The target, a CBM20 domain-containing protein from Verrucomicrobiota: MKKTTTKITKAASSSSRPAAARPARKAPAKKPAARTTSTKINATIDVGFGNTLYIRGEGPGLSWDRGLAMDCTADDQWTITISDAATPIVFKFLLNDTTWCAGNDYTVEPGGSTTVTPIF

The starting design, an 87-residue minibinder: SRLRREALEMAREFLENFEGDEPGVREALERLVELLEEGDESAIEAAARIRRELEELNNEIKSEQDRIRANKLMGAAYKYIKALANQ

A model of the two together, with the target as the first chain:
């Protein structure tokens, strides 16, 4: 019945860290390390053995000129995590970074998670 | 802007070098060139028309070599469409 979300329901996670921290983090030379938003994009599709699903778009580390290979976690499951997004991520999928999926762009809000099934 | 010109140049080069017989590919490229030459319509309407022609192109291409060319054009065109949305 009560399944306490032991899992750190707070995906925001780390914040619960040694709490401490922050004393006068007065700008040393560089940036303090802040763990920010983690955005997950998942795709459910079997693209066949030997093929890889890629993602292109707008977001940290993304571009429309070259895709990033997604991580295959099952025969029909692909995932990628984008760190530090501050605005919605806009994206599309490609097969082997050459063949674009059909339809309009997808979007996901920073810190969110989305799972879609692209059509090729 | 420069994104439009870049996409237009790629589309023109693709059309100039296209030797295939598929009428759907040539027609989509010709319409895409016209849309990119116009440049002055409502940003929403222009983006929608360009997306439609890119979808048609994607669906009609059969050869691997043409898919590689189309991939580059689609990347440039998506950058332009996003720039229109951010005006």
């Amino acid at each position: 019945m009560k399944k306490t979300t032991t899992k750190i329901t707070k995906a925001a996670s780390s914040s619960s860290r040694p709490a401490a921290a922050r004393p006068a983090r007065k700008a040393p030379a560089k940036k303090p390390a802040a763990r920010t938003t983690s955005t997950k994009i998942n795709a459910t599709i079997d693209v066949g053995f030997g093929n890889t699903l890629y993602i292109r778009g707008e977001g940290p580390g993304l571009s429309w000129d070259r895709g990033l290979a997604m991580d295959c976690t099952a025969d029909d499951q692909w995932t990628i995590t984008i760190s530090d997004a501050a605005t919605p991520i806009v994206f599309k999928f490609l097969l082997n970074d050459t063949t674009w999926c059909a339809g309009n762009d997808y979007t996901v809000e920073p810190g969110g998670s989305t799972t879609v099934t692209p059509i090729f | 802007s420069r994104l439009r010109r870049e996409a237009l140049e790629m589309a023109r080069e693709f059309l100039e070098n296209f030797e295939g017989d598929e009428p759907g590919v040539r027609e989509a490229l010709e319409r895409l060139v016209e849309l990119l030459e116009e440049g002055d319509e409502s940003a929403i309407e222009a983006a929608a028309r360009i997306r439609r022609e890119l979808e048609e192109l994607n669906n009609e291409i059969k050869s691997e070599q043409d898919r590689i060319r189309a991939n580059k054009l689609m990347g440039a065109a998506y950058k332009y469409i996003k720039a229109l949305a951010n005006q």

Every structure and binding outcome here came from prediction, and none from measurement.

The site on the target combined strand residues (R56, E58, V90, K92 and T98 to W100) with loop residues (W64, D65, D97 and C101 to D105), setting two tryptophans among several charged side chains. From the binder's helix 3, R51 formed a salt bridge with target D105, while E55 and N58 hydrogen-bonded to the target backbone at G103 and W100. From helix 4, R67 lay against target T99, N71 hydrogen-bonded to R56, W100 and the D97 backbone, and M74 covered W100. Binder Y78 sat among target W64, K92 and W100, binder K79 paired with D65, and binder K82 rested on E58. Each step mutated the best design so far, called the parent.

Step 1 was Y78P, and as a result predicted affinity fell steeply. The tyrosine had touched both target tryptophans and hydrogen-bonded to K92, whereas the variant could not be placed reliably on the target. Proline lacks both the aromatic ring and the backbone NH that a helix needs, so it probably cost contacts and distorted helix 4 as well.

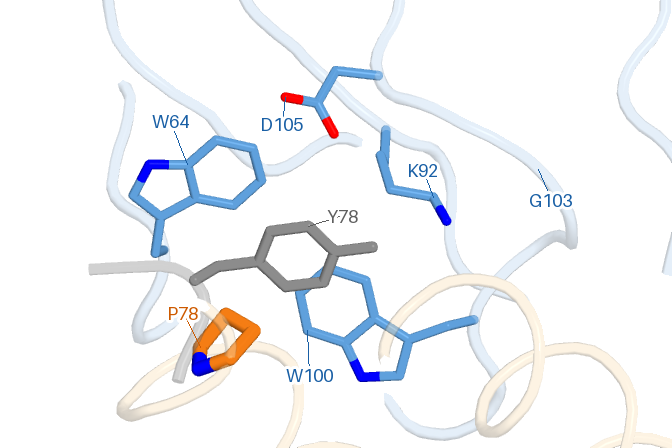
Y78P overlaid on the parent's pose, with the old side chain in gray, the new one in orange and target residues, including W64, K92 and W100, in blue. Only one of the repeated predictions is pictured each time, with dashes for its possible hydrogen bonds; the text counts only contacts that most of the models share.

Due to K82A in step 2, the modelled interaction was greatly reinforced. Alanine still touched target E58, as the lysine had, while binder Y78 gained contact with target D105 and lost its hydrogen bond to K92. The lysine had made no salt bridge, so a small, helix-favoring residue may have let this end of the helix settle more comfortably. This variant became the parent.

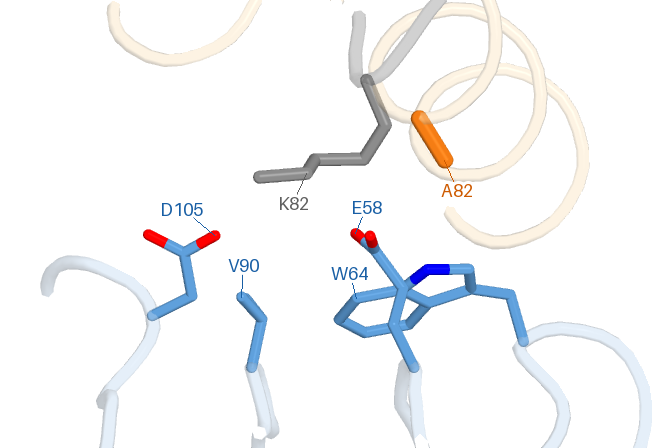
K82A beside target E58, W64, V90 and D105.

Set against that parent, N71V+K79E in step 3 was predicted to underperform it badly. Binder N71 had supplied hydrogen bonds, and K79 had lain on target W64 while pairing with D65. The variant had no dependable binding mode. Glutamate facing an aspartate was a plausible source of repulsion, although the two mutations were not tested apart.

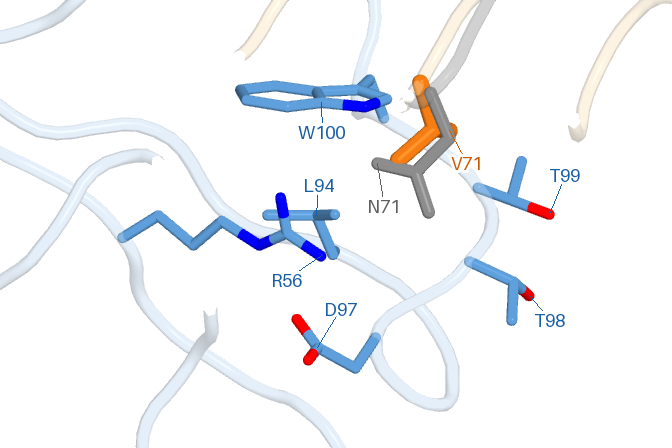
N71V overlaid on the parent's pose near target R56, D97, T98 and W100.

With N71K+K79R+A82V applied in step 4, predicted binding was sharply reduced, and no convincing complex emerged. Lysine at binder position 71 would bring a positive charge toward target R56, the asparagine's former partner, and valine would add bulk against target E58. Either might have hurt, as might the reshaped charge at 79.

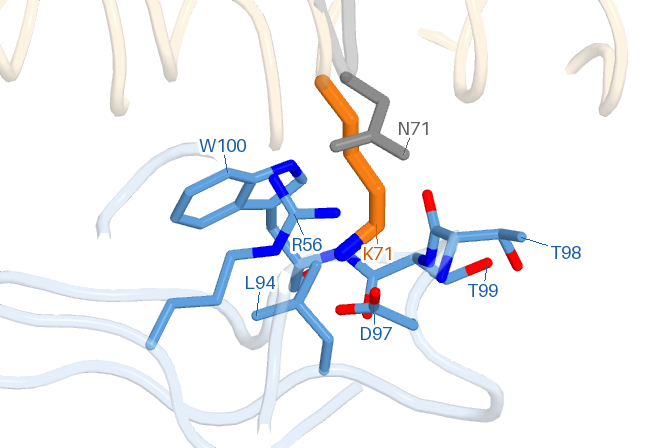
N71K overlaid on the parent's pose near target R56, D97 and W100.

The thing to know about step 5, N71D+K79Q+A82G, is that it severely weakened the computed interaction. The binder's placement became uncertain. Aspartate lacks asparagine's side-chain hydrogen-bond donor, glutamine cannot form a salt bridge with target D65, and glycine tends to loosen a helix, so all three were suspects.

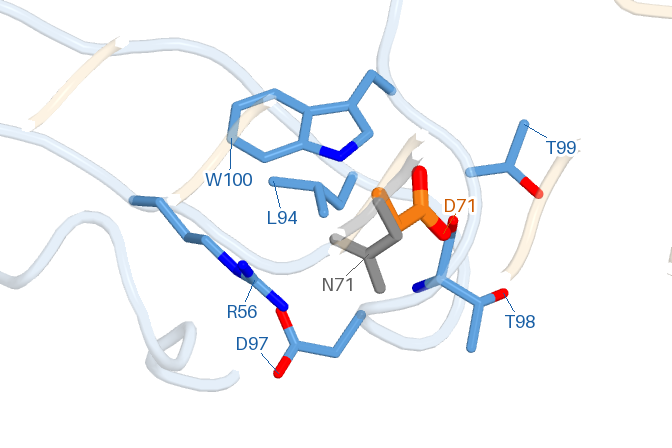
N71D overlaid on the parent's pose beside target R56, D97 and T98.

Step 6 introduced N59L+Y78E+K79F, and expected affinity dropped heavily as a result. Binder N59 had only grazed the target, but Y78 and K79 had both leaned on W64. No reliable arrangement was found for the variant. Adding an acid and removing a base probably suited this acidic patch poorly.

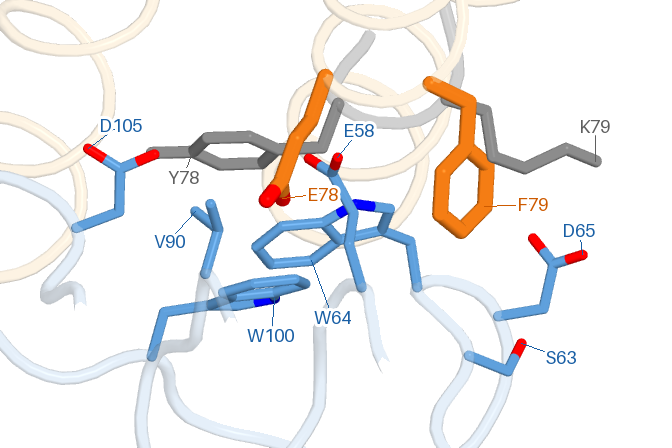
K79F and Y78E overlaid on the parent's pose among target E58, W64, D65 and D105.

Owing to E55R+N71V+A85K in step 7, the predicted interaction was reinforced. Binder R55 lay on target G103, as the glutamate had. V71 gave up the asparagine's hydrogen bonds but stayed against target T98, and the backbone of binder A70 gained a hydrogen bond to W100. K85 formed a salt bridge with target E58, where alanine had made no lasting contact. That pairing was an appealing explanation, though no mutation was isolated. All three were carried forward, and the tolerance of V71 pointed to K79E as the likelier problem in step 3.

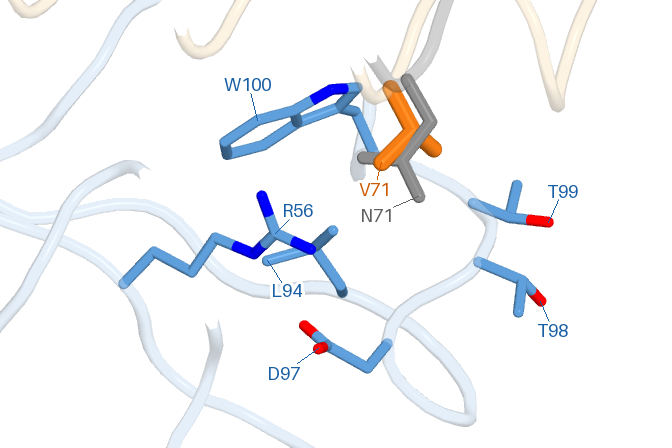
N71V beside target R56, D97, T98 and W100.

In step 8, R51N+M74Y+Y78R roughly matched the parent in predicted binding. Binder position 51 lost its salt bridge to target D105, but R78 paired with both D105 and E58 while still touching W64. Y74 reached both target tryptophans, where methionine had touched only W100. The binder shifted, bringing its R55 near the like charge of target K92. Gains and losses apparently cancelled, and the parent was kept.

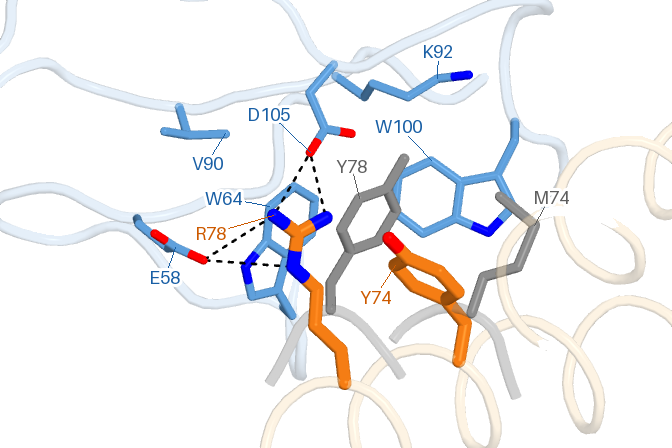
Y78R and M74Y among target E58, W64, K92, W100 and D105.

With I68A+A76K in place in step 9, binding was predicted to be enhanced. Neither helix 4 position held a steady contact with the target before or after, so the contacts did not explain the gain. Both mutations passed into the new parent.

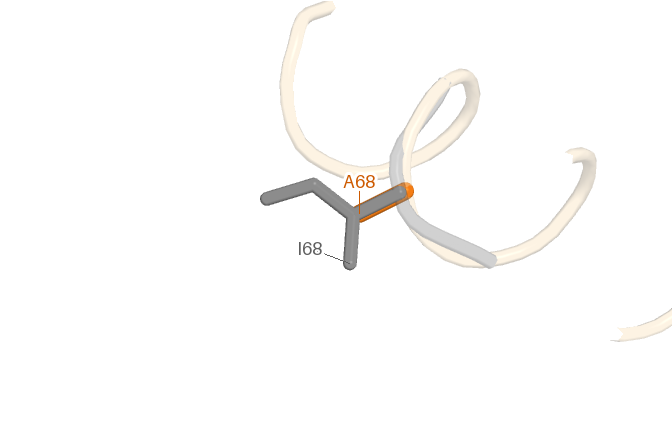
I68A, with no target residue near enough to be drawn.

The main point about R67Q+A70V+V71L, step 10, is that it weakened the modelled interaction. Binder L71 kept the contact with target T98 and added W100, while position 70 still only brushed W100. Glutamine at 67, however, scarcely reached target T99, on which the arginine had rested. That loss may have outweighed the leucine's extra contact.

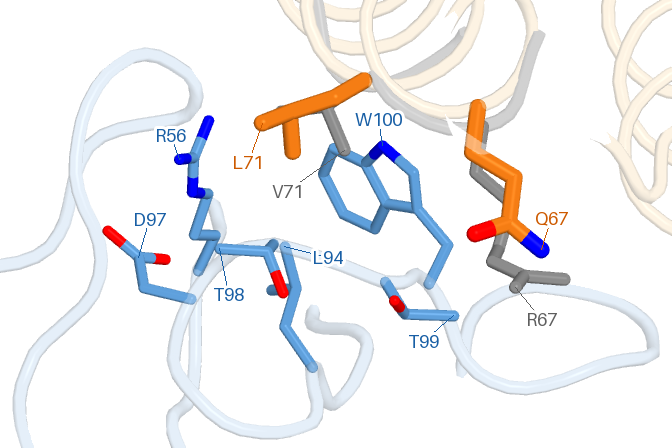
V71L and R67Q beside target T98, T99 and W100.

As a result of A70R+Y78F in step 11, computed affinity decreased greatly, and the binder found no well-defined position. Phenylalanine kept the ring but lacked the hydroxyl of a tyrosine that had lain against target W64, K92 and D105. Arginine at 70 may also have crowded target W100, which alanine had just touched. The two effects could not be separated.

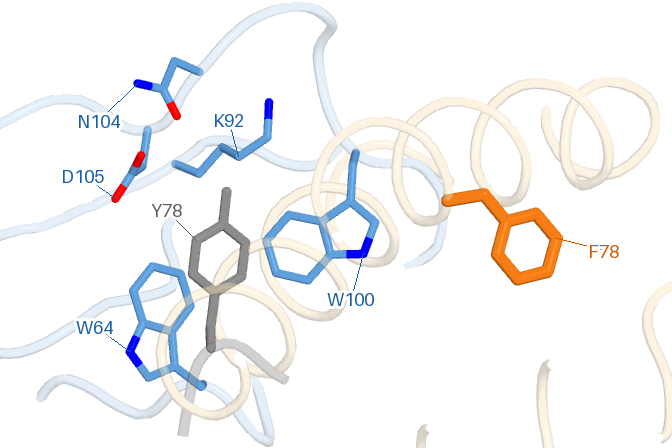
Y78F overlaid on the parent's pose among target W64, K92, W100 and D105.

Due to R55Y alone, in step 12, the predicted interaction was undermined. Tyrosine kept the contact with target G103 and added N104, yet binder N58 lost its hydrogen bond to the W100 backbone. The rigid ring may have nudged helix 3 out of place, or arginine's charge may have better suited a loop containing D105. Touching more of the target was not enough.

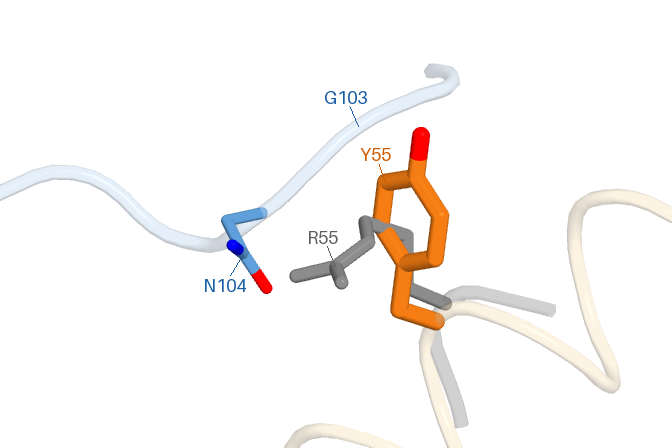
R55Y against target G103 and N104.

Step 13, A70K+V71N+G75Q, fell far short of the parent in predicted binding and gave no trustworthy complex. Asparagine at 71 had been accommodated in earlier parents, which cast suspicion on the other two mutations. Binder A70 and G75 had only skimmed the target's tryptophans, and a light contact can mean that there is little room for a longer side chain.

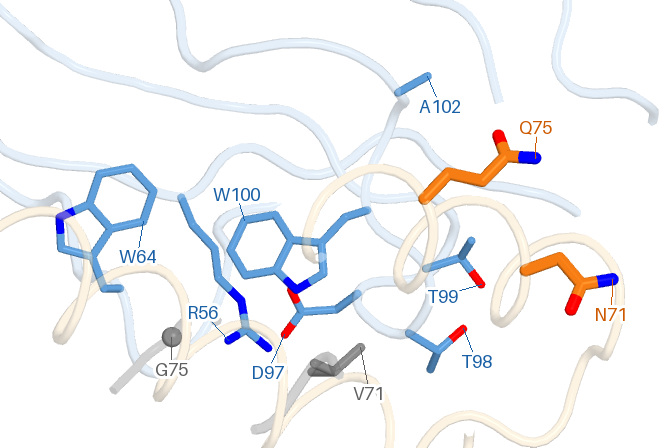
V71N and G75Q overlaid on the parent's pose near target R56, W64, T98 and W100.

With R51W+R67Q+A70I applied in step 14, expected binding was much reduced. The variant could not be positioned with any certainty. Tryptophan could not replace the salt bridge from binder R51 to target D105, and the other mutations shortened the side chain on T99 and enlarged the one beside W100. Any of these could have contributed.

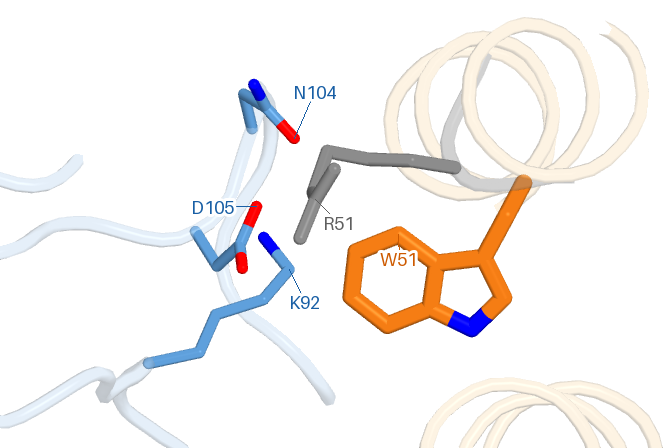
R51W overlaid on the parent's pose near target K92, N104 and D105.

What matters about R67D+K79R in step 15 is that it greatly weakened the predicted interaction. No clear binding mode remained. A short, acidic aspartate was probably a poor substitute for the arginine lying along target T99. K79R preserved the charge facing target D65, but its broader tip may not have fitted beside W64.

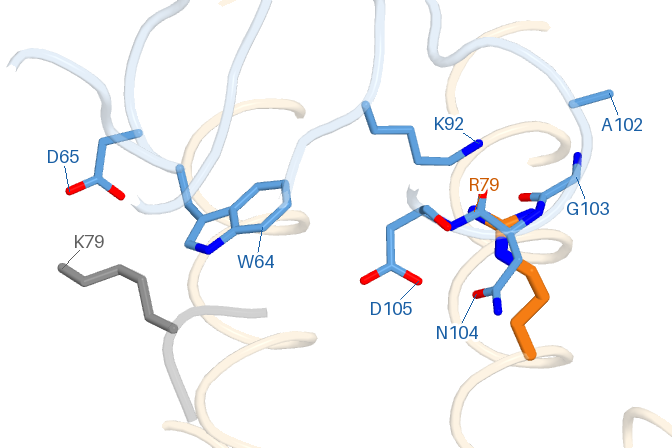
K79R overlaid on the parent's pose beside target W64 and D65.

Step 16 brought E34I+R55N+Y78N, and modelled affinity consequently fell a long way, with the bound arrangement left in doubt. Binder E34, in helix 2, had made no steady target contact, whereas R55 had covered target G103 and Y78 had spanned W64, K92 and D105. Asparagine was plausibly too short for either role.

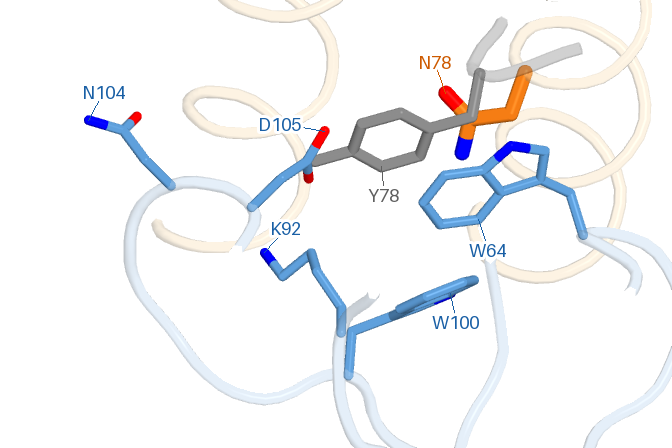
Y78N among target W64, K92, W100 and D105.

Because of N58R+V71T+K85R in step 17, the computed interaction was badly undermined. Binder R85 kept the salt bridge with target E58, and T71 added hydrogen bonds to T98 and W100. Arginine at binder position 58 lay across target W100, C101 and A102 but lost the asparagine's hydrogen bonds to the backbone, and binder R67 came off T99. Those losses seemed the likeliest cause, though N58R was not tested alone.

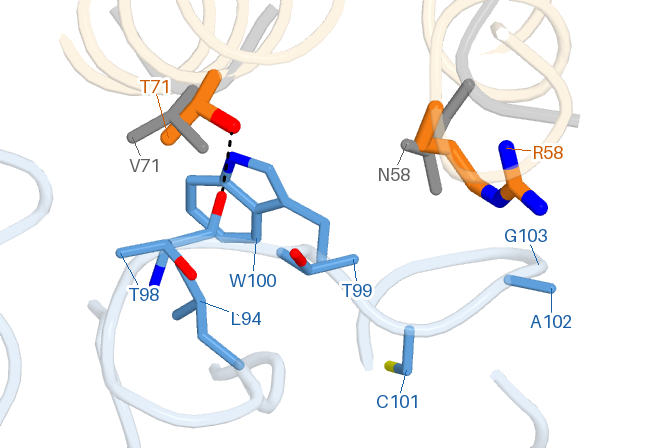
V71T and N58R beside target T98, W100, C101 and A102.

Compared with the parent, R51G+R67Q+V71L in step 18 was predicted to perform far worse. Glycine gave up the contacts with target N104 and D105, and Q67 hardly reached T99, although L71 again added W100. Elsewhere, binder N58 lost its hydrogen bond to target W100, Y78 left K92, and K79 left W64. Step 10 had shared two of these mutations and suffered less, suggesting a cost from R51G, though that variant also carried A70V.

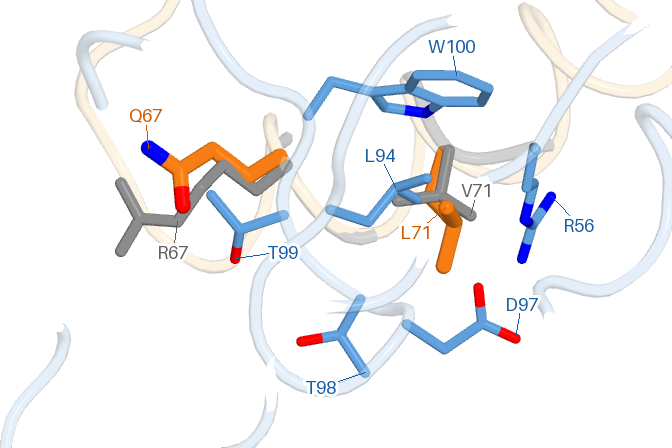
V71L and R67Q near target R56, T98, T99 and W100.

The best design overall was the one from step 9, carrying E55R+I68A+N71V+A76K+K82A+A85K. It was predicted to bind far better than the starting design, and its interface was modelled with confidence.

Its sequence: SRLRREALEMAREFLENFEGDEPGVREALERLVELLEEGDESAIEAAARIRRELRELNNEIKSEQDRARAVKLMGKAYKYIAALKNQ

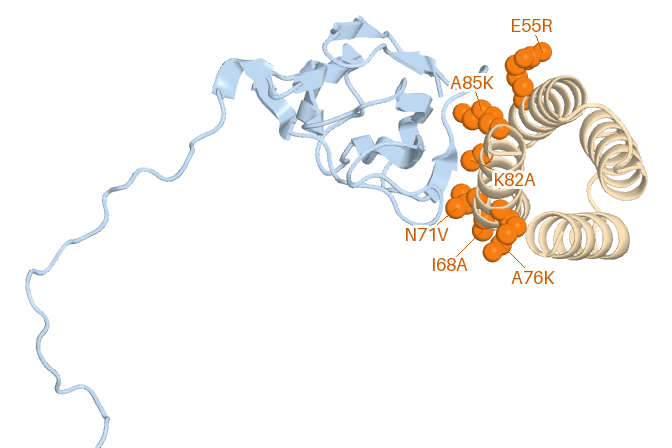
The whole final complex, with the target in pale blue, the binder in pale orange and the side chains that differ from the start as orange spheres.

For this target, the predictions favored a binder that covers W64 and W100 and offers positive charges to the surrounding acids. At the center, that meant binder M74 and Y78. Around them, binder R51 paired with target D105, K79 with D65, and K85 with E58. Replacing R51 or Y78 was tolerated only when R78, accompanied by Y74, took over the salt bridge to D105. Along the target's T98 to G103 stretch, the favored binder residues were a compact valine at 71, a long arginine at 67, an asparagine at 58 to hydrogen-bond with the backbone, and arginine over tyrosine at 55. Alanine in place of lysine at 82 was the clearest single gain, while A68 and K76 helped as a pair without steady target contact.

The predictions disfavored proline at binder position 78, acidic side chains at 78 or 79, larger residues at 70 and 75, and replacement of N58, R67 or K79. Apart from the proline, these warnings came from combined mutations, so they are best treated as tendencies.